Biochemist: How does this starting design, a 63-residue minibinder, sit on its target, a molecular chaperone from Halobacteriales?

Target: MRREIEAFGDALVGRAGRLAGRAQERHPLPNDLLESDDAYLVVFDAPDVDIDDVQVRFAEGTVHVRIDRTREHREGFEMRFPGRGMTLDGHVDLPTGVTVDPAGASAKLTDTGVLRIEIPKVDDPDDGPVRIPTDEPVDEPDPIDPDEGTDDPDAYDPDGN

Starting design: PPPLSFKIRQFERDGRPMYRVRGRLNGRPAVFDMPAPIDPDDPNAVYIDFGEIQRALEEELAR

Co-folded model of the target and the binder:
């Protein structure tokens, strides 16, 4: 009797945990949106994230984030209530009226699980270095741009300079 | 997982989209080029796969 009641109770608790986890997965991740003169910064909480499964997509003025996380297996422990969602999504609509350049985006995932995505406004913050035409590839995208790693002023190349 | 940061710059080489990545994995910096991933449902979207960036950084740092 006692063993069968405990087995039934364990199954019920496990099912409730899975339902709670799925509920979390349906809610968009909260975000902060910050703005400077030169960029937008989007911040998500992404604790316990498997970095292999973090994806960011920029389309039509919106930043989309998808993250996965996996449960740590702990020797000697048994899962009773799997209540955390594992696949989480979020998005941010950037303000209209400001043109952005997602092709020059920066991103950081901190060791505390904070995901930061910086999207420059049209005047790329690297605009100054982009104006180093000496070693710049000829396919400069735009008169204001050539800001490539090969154009780094402290990366002196004796054969060309 | 170790901290990861990076900046991308999209460009085109031989008609193919590319990223120049300036990245840092667990404090170790690298600069390299990689093919830009393409979303087949929206080929004009800028798409960033952190796993691909991390693997490319790890390969560059192992040189």
């Amino acid at each position: 009797m006692r063993r069968e009641i405990e087995a039934f109770g364990d199954a019920l608790v496990g099912r409730a945990g899975r339902l709670a986890g799925r509920a979390q997965e349906r809610h968009p991740l909260p975000n902060d949106l910050l703005e400077s003169d030169d960029a937008y910064l989007v911040v998500f909480d992404a604790p316990d994230v498997d970095i292999d499964d973090v994806q960011v997509r920029f389309a039509e003025g919106t930043v989309h984030v998808r993250i996965d996380r996996t449960r740590e297996h702990r020797e000697g422990f048994e899962m009773r209530f799997p209540g955390r969602g594992m696949t989480l999504d979020g998005h941010v609509d950037l303000p209209t009226g400001v043109t952005v350049d997602p092709a020059g985006a920066s991103a950081k995932l901190t060791d505390t699980g904070v995901l930061r995505i910086e999207i420059p406004k049209v005047d790329d913050p690297d605009d100054g270095p982009v104006r180093i035409p000496t070693d710049e590839p000829v396919d400069e995208p735009d008169p204001i741009d050539p800001d490539e790693g090969t154009d780094d002023p402290d990366a002196y190349d004796p054969d060309g300079n | 997982p170790p901290p990861l940061s990076f900046k991308i710059r999209q460009f085109e080489r031989d008609g193919r989209p590319m990223y120049r990545v300036r990245g840092r994995l667990n404090g170790r910096p690298a600069v390299f080029d990689m093919p830009a991933p393409i979303d087949p449902d929206d080929p004009n979207a800028v798409y960033i796969d952190f796993g691909e960036i991390q693997r490319a950084l790890e390969e560059e740092l192992a040189r």

Structural biologist: The structures and binding effects here are all computed from modelled interfaces, not measured. The binder's first strand pairs with the target backbone from A103 to L109, and its fourth with the target's V56 and F58. Binder F50, on the helix, nestles among the target's I51, V54, V56, A107, L109 and L115.

Biochemist: Binder S5 touches target K108, and binder V46 rests against target F58, P102 and A103. Does S5A+V46I make this a weaker binder?

Structural biologist: Yes, it is predicted to be weaker. Both positions keep their partners, while binder I8 loses touch with target A103. The contacts don't reveal which mutation is responsible.

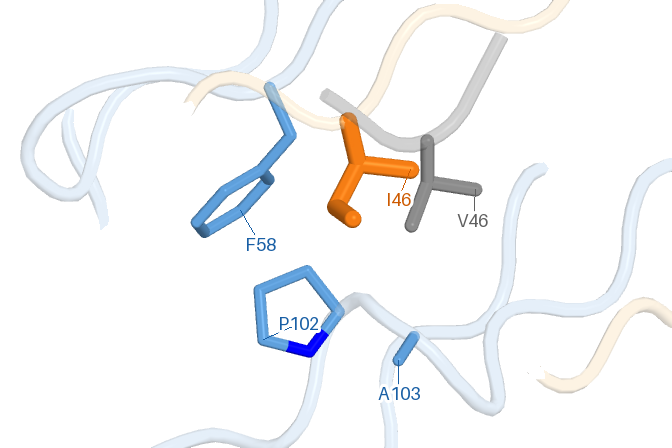
V46I beside target F58, P102 and A103, with the old side chain gray, the new one orange and target residues blue. These views use one predicted model apiece and draw its polar contacts as dashes; the discussion ignores those that don't recur across predictions.

Biochemist: Binder L4 meets target I51 and L109, binder Y47 hydrogen-bonds to target Q55, and binder E12 has no lasting partner. Tighter or looser after L4S+E12D+Y47T?

Structural biologist: Much looser, by prediction, and the mutant has no reliable placement. Shrinking the leucine and tyrosine may remove useful packing, but the effects can't be separated.

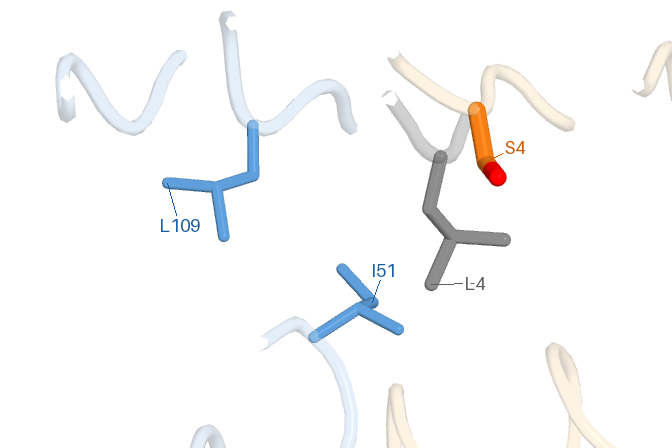
L4S beside target I51 and L109.

Biochemist: Does Y47I alone hurt binding, given the tyrosine's hydrogen bond and packing with target Q55?

Structural biologist: No, it is predicted to help, making this the best design so far. I47 touches Q55 without the hydrogen bond, and the binder shifts. Its D42 gains a salt bridge to target R57 but nears the like-charged E60, and its P3 leaves target D111. Isoleucine's preference for strands may contribute.

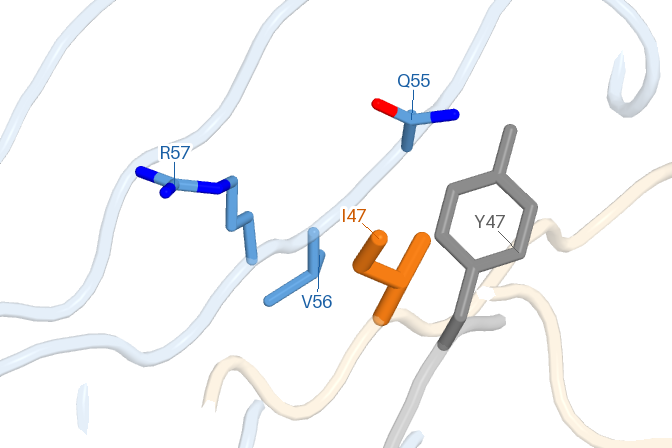
Y47I beside target Q55, V56 and R57.

Biochemist: On the binder's helix, Q54 leans on target I51. Is the interaction likely to be reinforced by Q54R?

Structural biologist: Yes, the prediction is a stronger interaction, and Q54R is carried forward with Y47I. The pose shifts, and R54 keeps the I51 contact while forming a salt bridge with target D52. Arginine probably suits this spot because its long stem can pack while its charged tip reaches the acid.

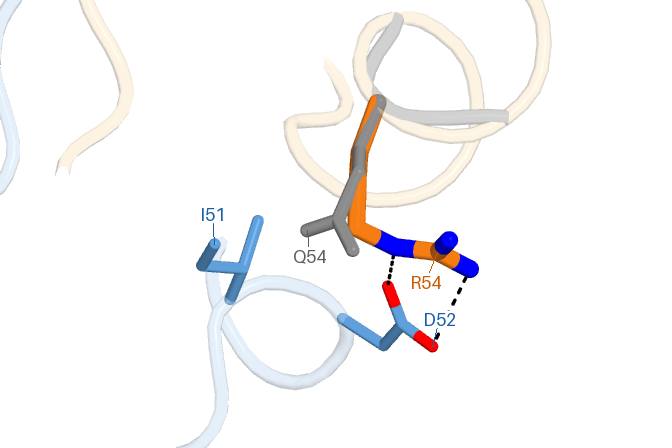
Q54R beside target I51 and D52, with the old binder overlaid on the new pose.

Biochemist: Binder I48, in the fourth strand, pairs its backbone with target V56. Would I regret ordering I48R?

Structural biologist: Probably; predicted binding gets far worse, with no dependable pose. A long, charged side chain plausibly fits badly beside the hydrophobic target residues here.

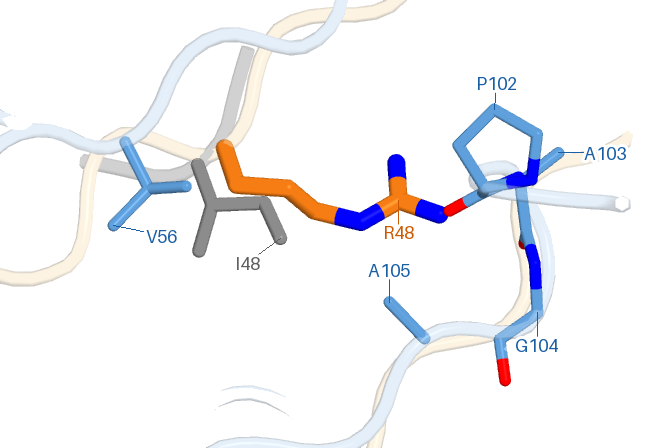
I48R overlaid on the earlier design's pose, beside target V56 and P102 through A105.

Biochemist: Binder P3 only grazes target L109, and binder V46 still lies against target F58, P102 and A103. Does P3S+V46I weaken binding?

Structural biologist: No, modelled binding is stronger, and both mutations stay. S3 now lies against target T110 and D111, while I46 keeps the valine's partners. A more flexible loop may settle better. V46I also appears in the losing pair with S5A, so its own contribution is unclear.

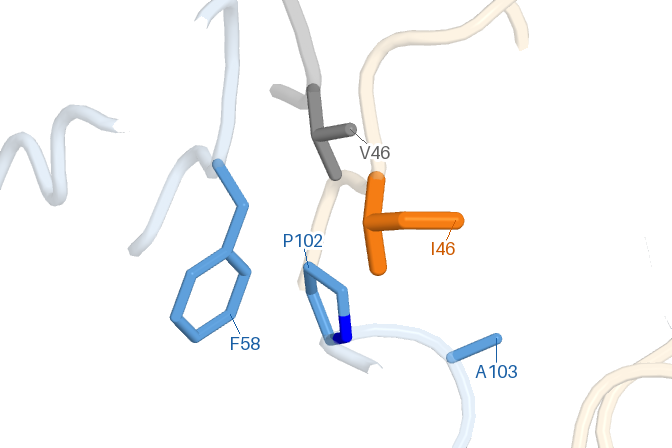
V46I beside target F58, P102 and A103.

Biochemist: Binder R20 brushes target E136, binder A45 skims target R57 through A59, and binder I48 now presses on target F58. Tighter or looser after R20K+A45S+I48S?

Structural biologist: Far looser than the best design so far, as computed. K20 has no stable partner, and S45 meets target R57 and A59. S48 keeps the backbone bond to target V56 but loses F58, and contacts slip at binder S3, K7 and I8. I suspect the lost hydrophobic bulk at 48, which would fit I48R, though this mutant doesn't isolate it.

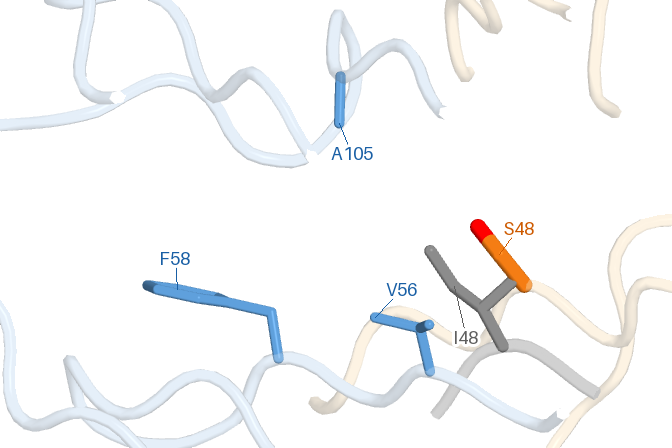
I48S beside target V56, F58 and A105.

Biochemist: Does R20H hurt, replacing that second-strand arginine at the fringe of target E136?

Structural biologist: No, predicted binding is essentially unchanged, so R20 stays for now. H20 makes no persistent contact, suggesting the arginine's glancing one is worth little.

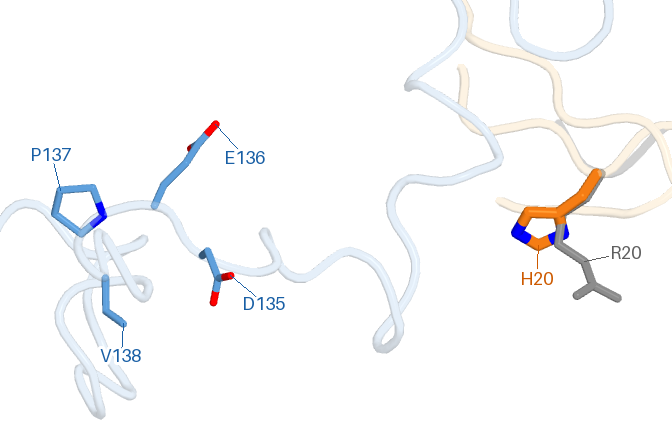
R20H near target D135, E136, P137 and V138.

Biochemist: In the first strand, binder F6 lies on target A107, while binder K7 touches target S106 and hydrogen-bonds to the G104 backbone. Is F6L+K7V likely to reinforce the interaction?

Structural biologist: No, it is expected to undermine it badly. L6 keeps the backbone pairing with A107 but loses the packing, and V7 touches S106 but cannot bond to G104. Binder F50 also loses target V56. The ring, the lysine's reach, or both may help seat this strand.

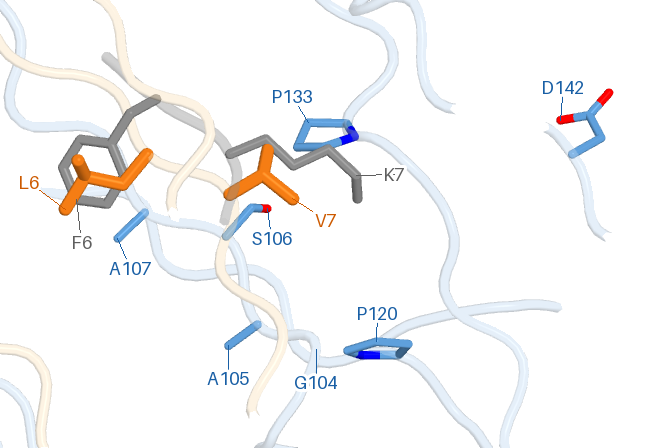
F6L+K7V beside target G104, A105, S106 and A107.

Biochemist: Binder I46 sits against target F58, P102 and A103. Is I46H an order I'd regret?

Structural biologist: Probably; computed binding is much worse. H46 keeps the same partners, and binder I8 loses target G104, which hardly explains so large a drop. A flat, polar ring may fit this nonpolar patch poorly.

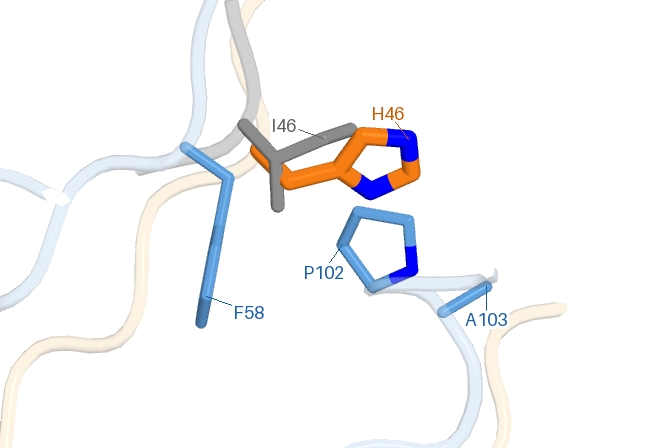
I46H beside target F58, P102 and A103.

Biochemist: Binder I8 covers target A103, G104 and A105. Does I8R make a weaker binder?

Structural biologist: No, predicted binding is about the same, and I8 is retained. R8 keeps the backbone bond to A105 but loses the packing, and binder Q10 loses its bond to A103. Binder Y19 gains contact with A103, which may partly compensate.

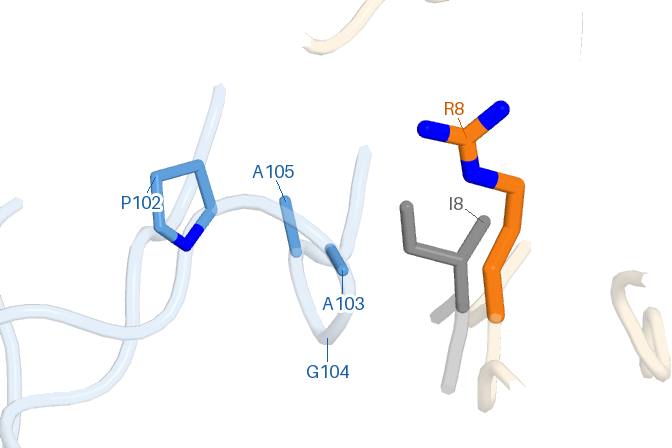
I8R beside target P102, A103, G104 and A105.

Biochemist: Binder E12 has no regular contact, and binder R20 and R22 just reach target E136 and I144, respectively. Tighter or looser after E12V+R20H+R22D?

Structural biologist: Tighter in the prediction, so all three join the best design so far. None holds a steady contact with the target, leaving the gain unexplained. R20H alone is neutral, which points toward the other mutations or the combination.

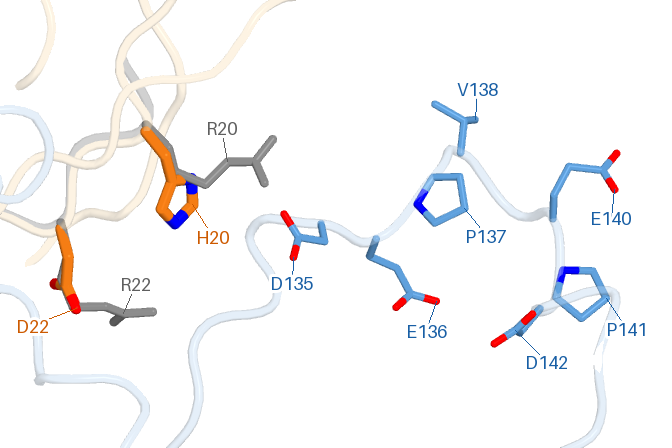
R20H+R22D near target D135, E136, E140 and D142.

Biochemist: Binder I46 retains its patch around target F58, binder I47 now only skims target V56 and R57, and binder L57 has no firm contact. Does I46V+I47Y+L57V hurt?

Structural biologist: Yes, it hurts modelled binding. V46 keeps the same partners, Y47 regains the hydrogen bond to target Q55 and touches R57, and binder V57 stays off the interface. That agrees with the earlier preference for isoleucine at 47, though the other mutations may contribute.

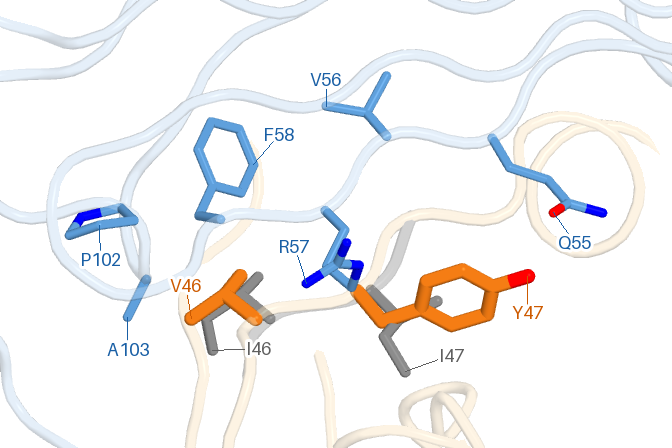
I46V+I47Y beside target Q55 through F58, P102 and A103.

Biochemist: Binder R55, initially salt-bridged to target D52, now hardly reaches it. Is R55E likely to reinforce the interaction?

Structural biologist: No, the prediction leaves it about as is, and R55 stays. E55 has no settled partner. With binder R54 engaging D52, the charge at 55 probably matters little.

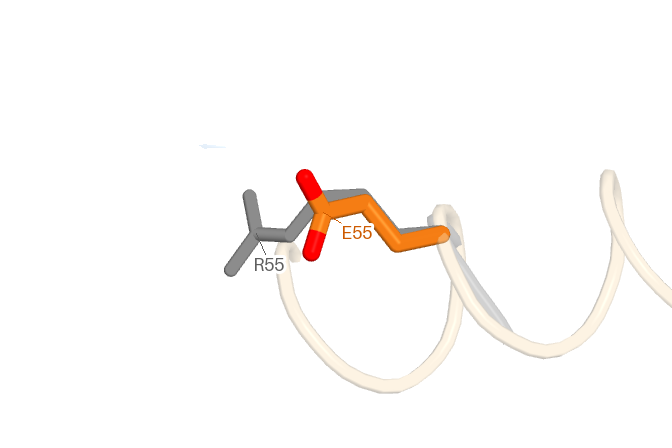
R55E with the old binder overlaid on the new pose and no target residue near enough to draw.

Biochemist: Binder A45 touches target R57, binder I48 meets target F58, and binder F50 fills the hydrophobic patch around target V54 and L115. Would I regret A45T+I48Q+F50I?

Structural biologist: Probably; expected binding falls sharply, and no trustworthy pose emerges. A polar residue at 48 and a smaller one at 50 may strip the interface of its hydrophobic center, but neither can take the blame alone.

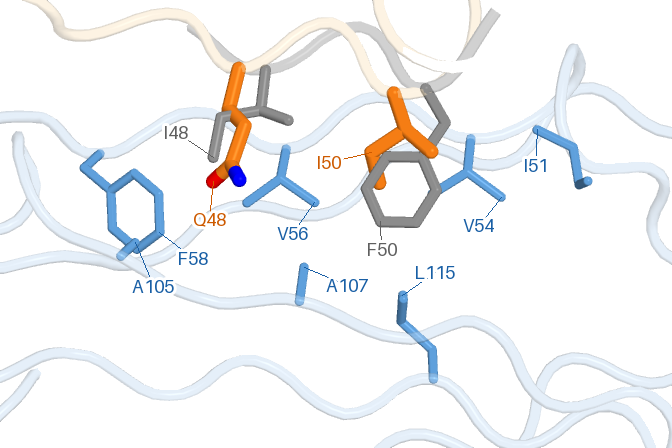
I48Q+F50I overlaid on the earlier design's pose, beside target I51, V54, V56, F58, A107 and L115.

Biochemist: Does I46M, at the binder position facing target F58, P102 and A103, weaken binding?

Structural biologist: Yes, it is predicted to be far weaker. M46 keeps those partners, while binder I8 loses A103, so the contacts explain little. Since methionine and histidine both fare badly, this site seems to need the compact, beta-branched shape of valine or isoleucine, beyond mere hydrophobicity.

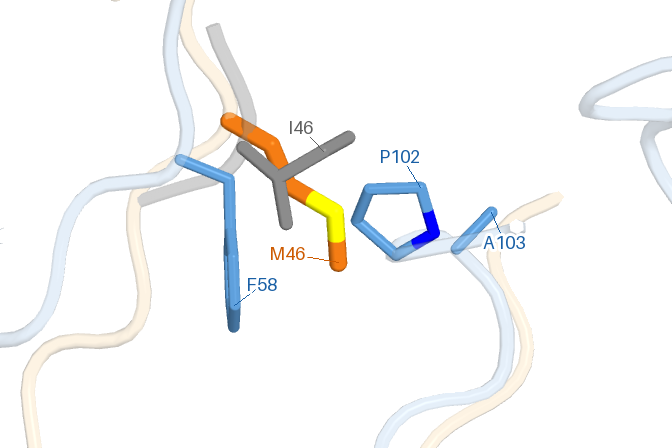
I46M beside target F58, P102 and A103, with the old binder overlaid on the new pose.

Biochemist: Which design is best overall?

Structural biologist: The one carrying P3S+E12V+R20H+R22D+V46I+Y47I+Q54R. It is predicted to bind far better than the start, with a confidently modelled interface.

Final design: PPSLSFKIRQFVRDGRPMYHVDGRLNGRPAVFDMPAPIDPDDPNAIIIDFGEIRRALEEELAR

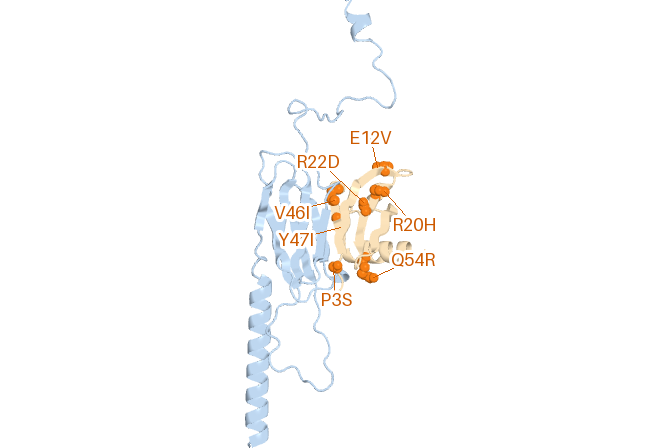
The whole final complex, with the target pale blue, the binder pale orange and side chains that differ from the start as orange spheres.

Biochemist: So what does this target want from a binder?

Structural biologist: The predictions favor backbone pairing along both target segments, through binder positions 4, 6, 8 and 10 on one side and 46, 48 and 50 on the other. They favor isoleucine or valine at binder 46, isoleucine over tyrosine at 47, hydrophobic isoleucine at 48, and arginine at 54 to meet target D52. Binder D39 and D42 supply acidic partners for target R57. The binder's nonpolar L4, aromatic F6 and F50, and hydrogen-bonding K7 look worth keeping, although they are only changed in combinations.

Binder positions 8, 20 and 55 tolerate the single mutations tried. The predictions disfavor histidine or methionine at 46, arginine and probably other polar residues at 48, and combinations that trim the large side chains facing the target.